Interviewer: The target is a DUF982 domain-containing protein, or possibly one domain of it: MYDMKWQAPIVIVLPFPDGPQRIGSVREAADCLMDRWPEPDCSFERDEALRICLEVFEGGASPQQAREAFLAAARAAGYVTTVQPM

The starting design, our first baseline, is a 93-residue minibinder: SSEELVERAAEIFAERFGDISDEEVDEKIEIILRGALDDEEADFVARLLLKYALRMYRRGNVEEALLRLKRFFRNYLSEEGVEEVLRQLKRLR

Computed backbone of the complex, before any changes:
């Protein structure tokens, strides 16, 4: 359950060298937000998405809340995202 | 008291790691936590919690940073574990 998989993964296109990434879980989203997000993105949406990912792991939020927060962070950063229909 | 120990540990951690790069933070967190948590899922969450807290500290949100660091020291380590992390932090100077 700690992977916290999403029914509909997100594909996000990150700058070289990472390129397109398939993000299908809260764990993968947290990794992306922390380790592959370009600096110096200081957006409120990135910080909020990280906070919500932590809350999911500690039992205070749902995986769907983290998914929506990740999408908001990606949009705020200007990244192309593709969502599969649920 | 153990709450005083947790508060001291959180403050020392923030001061020690607040100015270093994200890559260096990752290396030092690995050294400090080596073997401290034996559950892979707990280890992942603890590392994320520490990195998030340091990000907040660097951005000037010290209150949020210390809140999260105290959660780490309170919830993921025994009192002996907190003392061991403090010893490791002093060695990393």
């Amino acid at each position: 359950m700690y992977d916290m998989k999403w029914q509909a993964p997100i594909v996000i296109v990150l700058p070289f060298p990472d390129g397109p990434q398939r993000i299908g879980s809260v764990r993968e989203a947290a990794d992306c937000l922390m380790d592959r997000w370009p600096e110096p993105d200081c957006s409120f949406e990135r910080d909020e998405a990280l906070r919500i990912c932590l809350e999911v792991f500690e039992g205070g939020a749902s995986p769907q809340q983290a998914r929506e927060a990740f999408l908001a962070a990606a949009r705020a950063a200007g990244y192309v995202t593709t969502v599969q229909p649920m | 008291s153990s709450e005083e120990l947790v508060e001291r540990a959180a403050e020392i951690f923030a001061e020690r790691f607040g100015d270093i790069s994200d890559e260096e933070v990752d290396e030092k967190i690995e050294i400090i936590l080596r073997g401290a948590l034996d559950d892979e899922e707990a280890d992942f969450v603890a590392r994320l919690l520490l990195k998030y807290a340091l990000r907040m500290y660097r951005r000037g949100n010290v209150e949020e940073a210390l809140l999260r660091l105290k959660r780490f020291f309170r919830n993921y380590l025994s009192e002996e574990g907190v003392e061991e992390v403090l010893r490791q932090l002093k060695r990393l100077r």

Where do they meet?

Designer: All structures and outcomes here are computed rather than measured, so real binding may differ. Binder helix 3 lays F44, V45, L48, L49 and Y52 across a hydrophobic patch formed by target A30, M34, L50, L54 and F57. Around it, binder K51 pairs with target D35, and binder R55 and R59 with target D47. From binder helix 4, R68 and R71 reach the acidic edge at target E55 and E58.

Interviewer: Does mutating the binder with F44→L and R59→Q improve complementarity at the interface?

Designer: No, predicted binding worsens. Leucine still meets target R27 but loses the ring's contacts with target A30 and F57, while glutamine gives up the salt bridge to target D47. Either loss could be responsible.

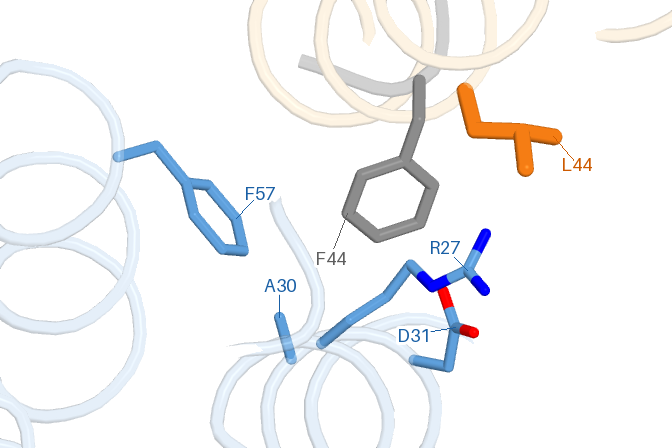
F44→L beside target R27, A30, D31 and F57, with the old side chain gray, the new one orange and target residues blue. Dashes in these pictures mark polar contacts in a single prediction; only those that persist from model to model count as bonds in the text.

Interviewer: Would you expect R68→A to loosen the binder's hold?

Designer: No, the predicted hold is about the same, so the baseline stays. Alanine loses a salt bridge to target E55 but also removes a positive charge near target R51. Those effects may cancel.

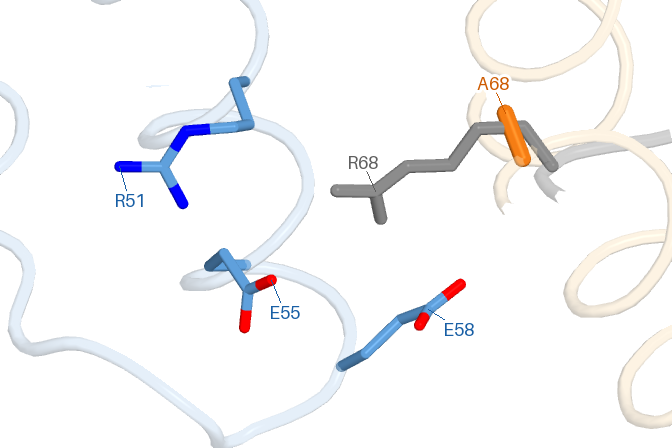
R68→A with target R51, E55 and E58.

Interviewer: Is D22→Y together with Y52→M favourable or unfavourable?

Designer: Unfavourable, in the prediction. Position 22, on binder helix 2, has no lasting target contact either way. Methionine keeps tyrosine's neighbours, target L50, R51 and L54, but binder M56 and R68 lose their contacts. A flexible chain may seat the helix less well than a ring, though this mutant doesn't isolate that.

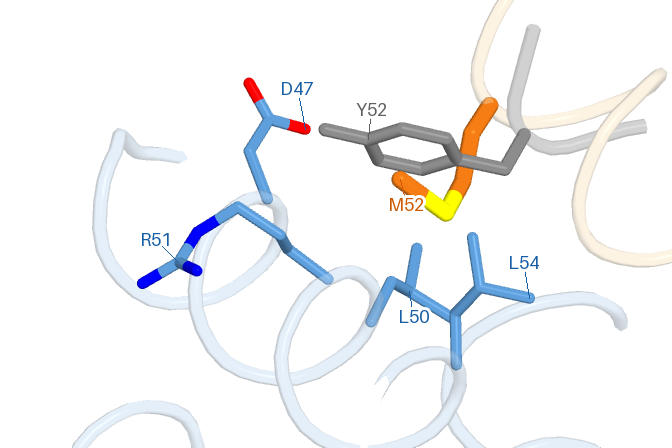
Y52→M among target D47, L50, R51 and L54.

Interviewer: Should I expect R71→H to leave binding intact, or change it?

Designer: It is predicted to leave it intact. Salt bridges to target E55 and E58 give way to a hydrogen bond with E58, so a full positive charge seems dispensable here. With no gain, the baseline keeps arginine.

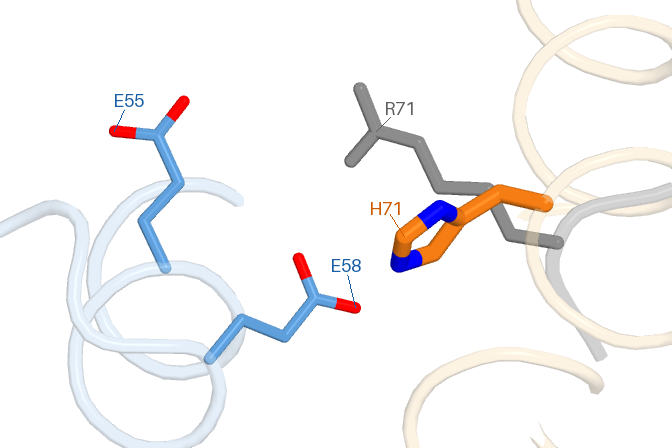
R71→H next to target E55 and E58.

Interviewer: How would you describe the impact of M56→L?

Designer: Most likely negligible, going by the prediction, and it isn't kept. Methionine rests against target D47, which the shorter leucine no longer holds. Binder R68 also loses its bridge to target E55, so neither contact looks essential.

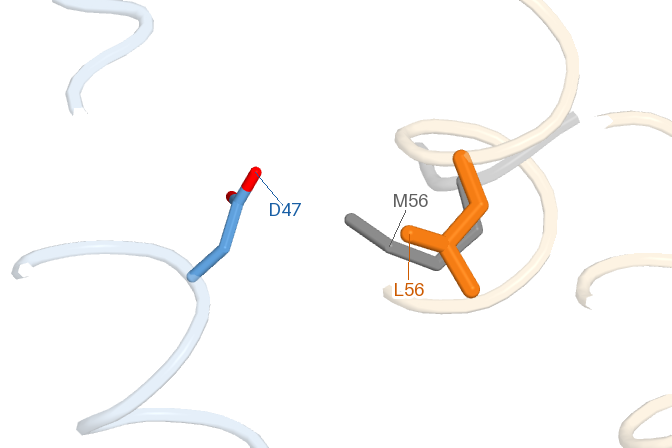
M56→L near target D47.

Interviewer: Can I order L49→A with R71→E without worrying about losing binding?

Designer: Predicted binding holds steady, so probably, though the baseline stays. Alanine still touches target L54. Glutamate replaces arginine's salt bridges with a like charge beside target E58, while binder R47 gains bridges to target D31 and D35. A neutral pair like this can hide opposing effects.

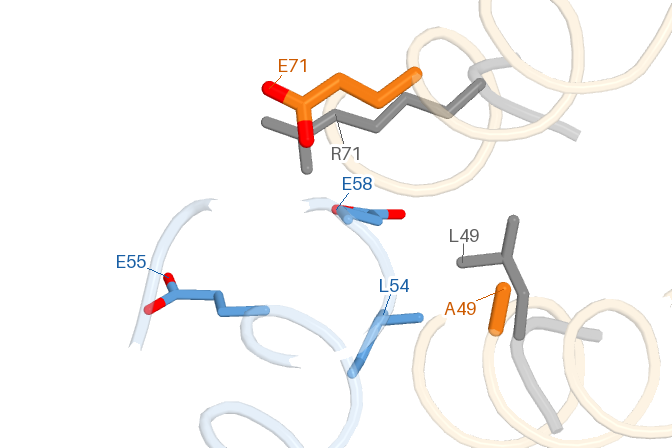
L49→A and R71→E with target L54, E55 and E58.

Interviewer: Do Y52→S and R55→Y make the surfaces fit better?

Designer: No, modelled binding worsens. Serine only grazes target L50 and L54, where the ring sat snugly. The new tyrosine lies against target C42, R46 and L50 and hydrogen-bonds to R46, but arginine's bridge to target D47 is gone. The new contacts apparently don't cover the losses.

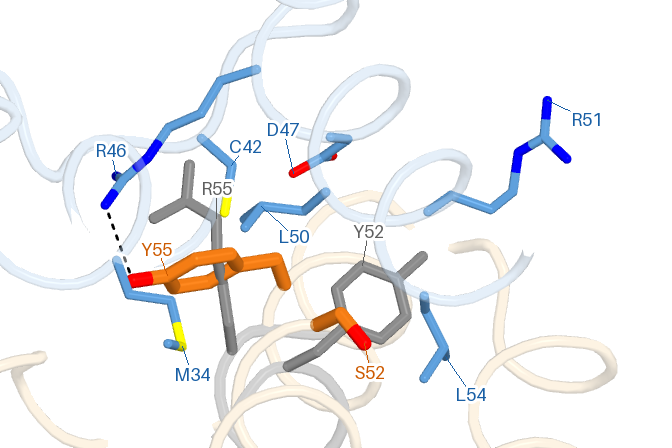
Y52→S and R55→Y amid target C42, R46, D47, L50, R51 and L54.

Interviewer: Would R55→Y alone loosen the hold?

Designer: Yes, the predicted hold loosens even with binder Y52 in place. The new ring touches target L50 and removes a like charge beside target R46, but sacrifices the bridge to target D47. I infer that this bridge is worth more than the nearby repulsion costs.

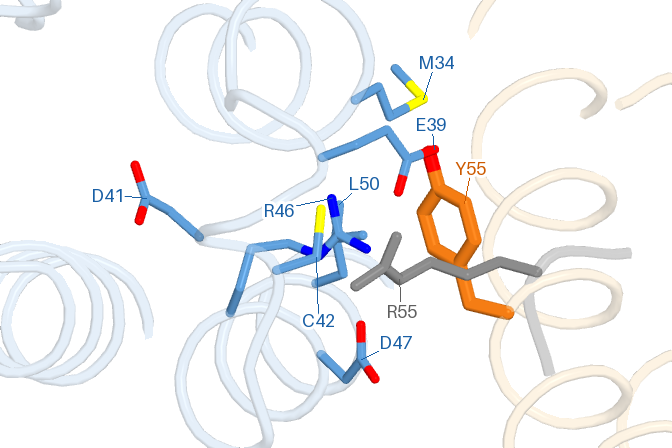
R55→Y with target residues including C42, R46, D47 and L50.

Interviewer: Tell me whether D22→K with E64→D is favourable or unfavourable.

Designer: Neither; it is computed to be neutral, and neither mutation is kept. Binder position 22 has no steady target contact with either charge. Binder E64 only brushes target R51, so shortening it probably removes little.

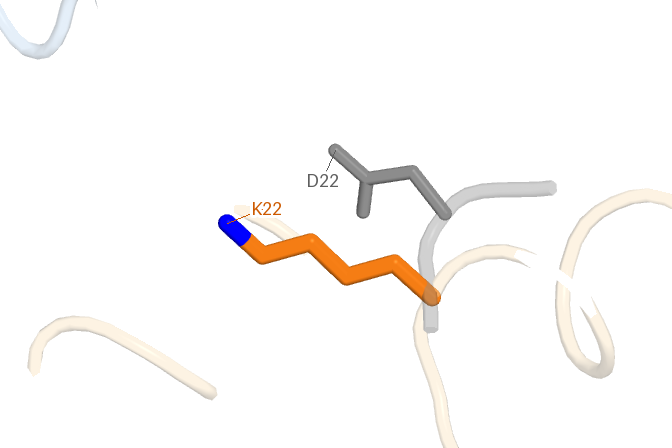
D22→K, with the old binder laid onto the new pose and no target residue close enough to draw.

Interviewer: Should L49→A by itself leave binding intact, or change it?

Designer: Change it, for the better, in the prediction, and this becomes the baseline. Alanine keeps contact with target L54, and binder L48 now reaches target C53, although some contacts go, including binder Y52's with target L54. A smaller side chain may let helix 3 settle more comfortably. It also suggests that R71→E cancels this benefit in the earlier pair.

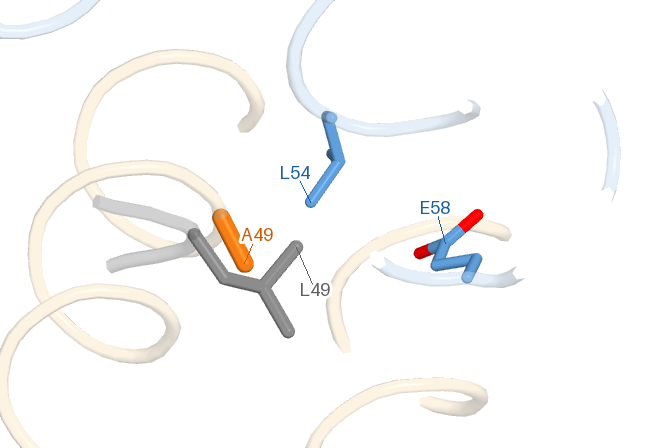
L49→A facing target L54 and E58.

Interviewer: What is the impact of adding A14→V and N75→R?

Designer: Positive, most likely: predicted binding improves, and both join L49→A in the baseline. Asparagine has no regular partner on the target, whereas arginine lies along target E58 and hydrogen-bonds to its backbone. Position 14, in binder helix 1, stays off the interface. Arginine's reach is the visible explanation, but valine could contribute within the binder's fold.

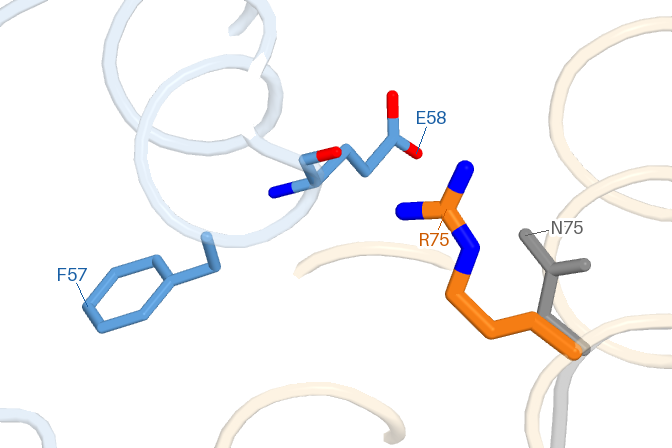
N75→R beside target F57 and E58.

Interviewer: Can I order E64→D on this baseline without losing binding?

Designer: Yes, binding is expected to hold steady, but the mutation isn't carried forward. Aspartate loses only glutamate's glancing touch on target R51, which agrees with the earlier neutral mutant containing it.

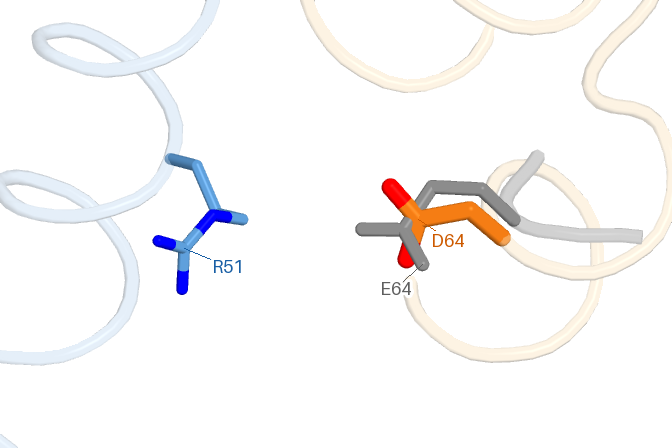
E64→D near target R51.

Interviewer: Does E41→I with L48→M improve complementarity?

Designer: No, computed binding worsens. Isoleucine leans on target M1 but loses glutamate's hydrogen bond to that residue's backbone and its contact with target Y2. Methionine touches the same residues as leucine: target A30, M34, C53, L54 and F57. The cost could lie in the lost contacts or in methionine's different shape and greater flexibility.

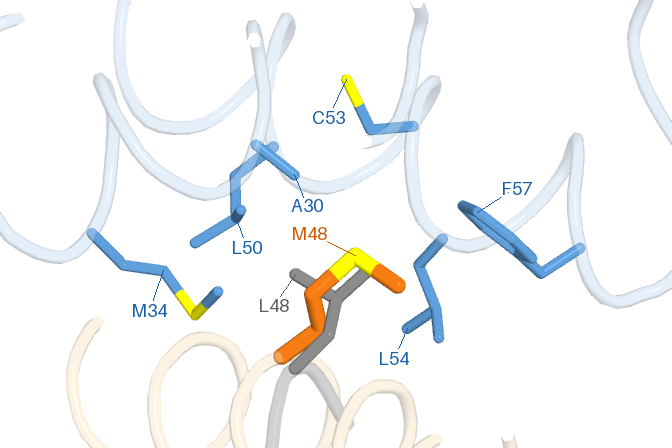
L48→M among target A30, M34, L50, C53, L54 and F57.

Interviewer: Would you expect V45→F to loosen the hold?

Designer: Yes, it loosens in the model. Valine touches target F57, and the ring extends that to target L54 and E58, but binder A49 loses contact with target L54. The extra bulk may prop the helix away, so touching more residues need not mean fitting better.

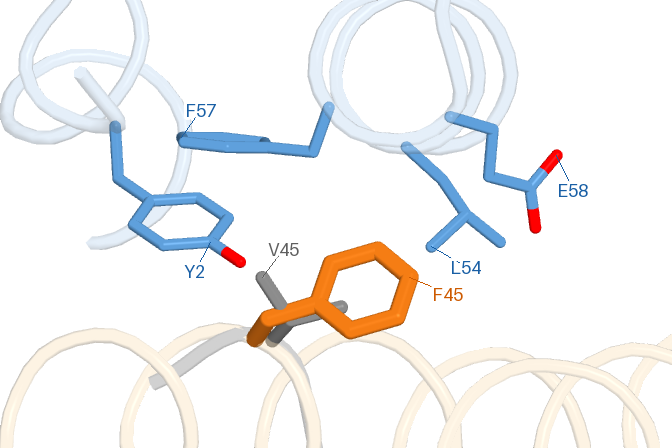
V45→F with target Y2, L54, F57 and E58.

Interviewer: Is A49→H favourable or unfavourable?

Designer: Unfavourable, by the prediction. Histidine keeps the contact with target L54 and adds a hydrogen bond to target E58, so the contacts alone don't explain the drop. Since alanine fares better than both leucine and histidine, I infer that this spot suits a small side chain.

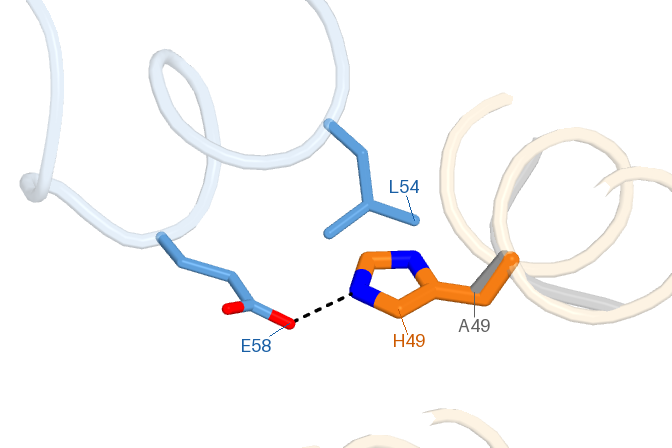
A49→H beside target L54 and E58.

Interviewer: Should I expect E40→D to change binding?

Designer: No, predicted binding stays intact, and the baseline keeps glutamate. Both acids form a salt bridge from binder helix 3 to target R27, so the shorter reach seems sufficient. Binder E41 loses contact with target Y2 at no apparent cost.

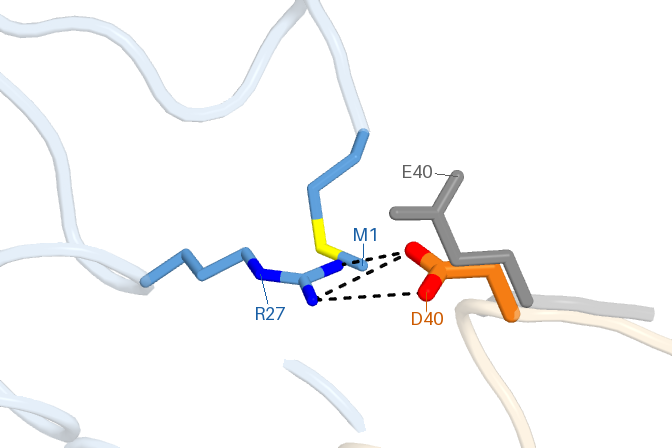
E40→D with target M1 and R27.

Interviewer: How would you describe the impact of Y52→D with E64→V?

Designer: Strongly negative, most likely: predicted binding is far worse. In the baseline, Y52 lies against target L50 and R51, and binder E64 skims target R51. The mutant can't be placed reliably on the target, so there are no new contacts to read. Burying a charge in place of a ring is a plausible cause, but valine's share is unknown.

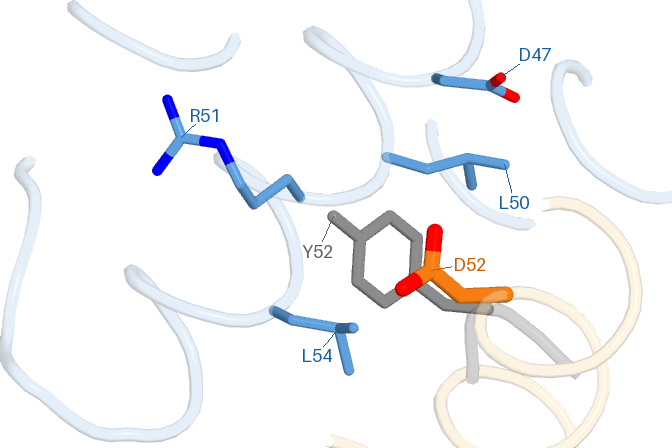
Y52→D with target D47, L50, R51 and L54.

Interviewer: Can I order E41→Q without worrying about binding?

Designer: Yes, modelled binding holds steady, leaving the baseline as it is. Glutamate's hydrogen bond to the target M1 backbone and its contact with target Y2 become faint touches on target M1, R27 and F57. Those interactions seem expendable, which casts some suspicion on L48→M in the earlier pair, although isoleucine could carry its own cost.

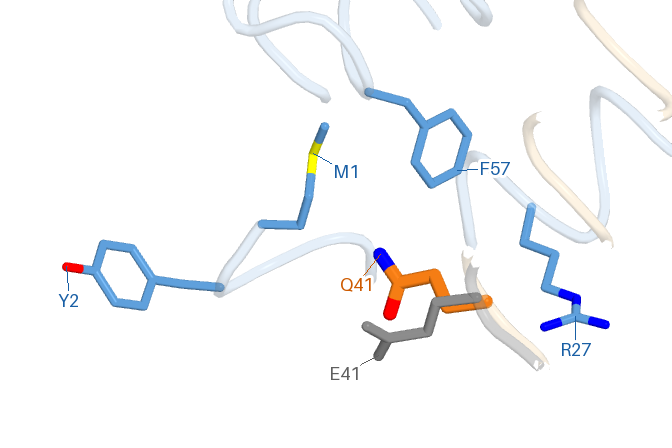
E41→Q near target M1, Y2, R27 and F57.

Interviewer: Does F44→N improve the fit to the target?

Designer: No, predicted binding worsens. Phenylalanine spans target R27, A30, D31, M34 and F57, and the small, polar asparagine retains only R27. Leucine shows a similar retreat, which suggests this surface needs a broad hydrophobic side chain to cover it.

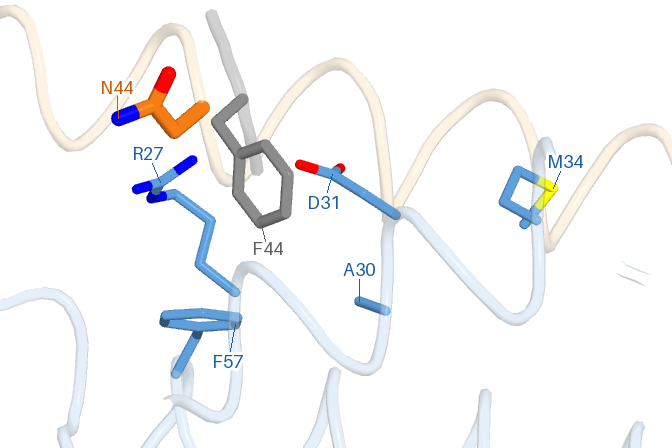
F44→N with target R27, A30, D31, M34 and F57.

Interviewer: Which design comes out best overall?

Designer: The one carrying A14→V, L49→A and N75→R. It is predicted to bind far better than the start, with a confidently modelled interface. Its sequence is: SSEELVERAAEIFVERFGDISDEEVDEKIEIILRGALDDEEADFVARLALKYALRMYRRGNVEEALLRLKRFFRRYLSEEGVEEVLRQLKRLR

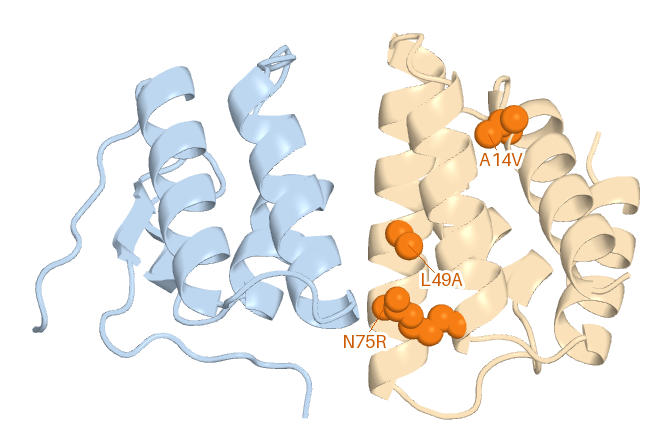
The final complex, with the target pale blue, the binder pale orange and side chains that differ from the start as orange spheres.

Interviewer: So what does this target want from a binder?

Designer: The predictions favour a helix fitted closely to the hydrophobic patch around target M34, L54 and F57. On the binder, that means an aromatic ring at 44, compact valine at 45 and small alanine at 49. Leucine at 48 and tyrosine at 52 also look worth keeping, though that evidence comes from double mutants.

Around the patch, they favour positive side chains facing the target's acids, most clearly binder R55 against target D47. Binder R59 probably helps there too, as may binder R75 at target E58, whose gain comes jointly with V14. Binder positions 40, 41, 56, 64, 68 and 71 each tolerate some change.

The things to avoid on the binder, by these predictions, are extra bulk at 45 or 49, small polar replacements for the rings at 44 and 52, trading R55's salt bridge for a ring, and probably an acid at 71, facing target E58.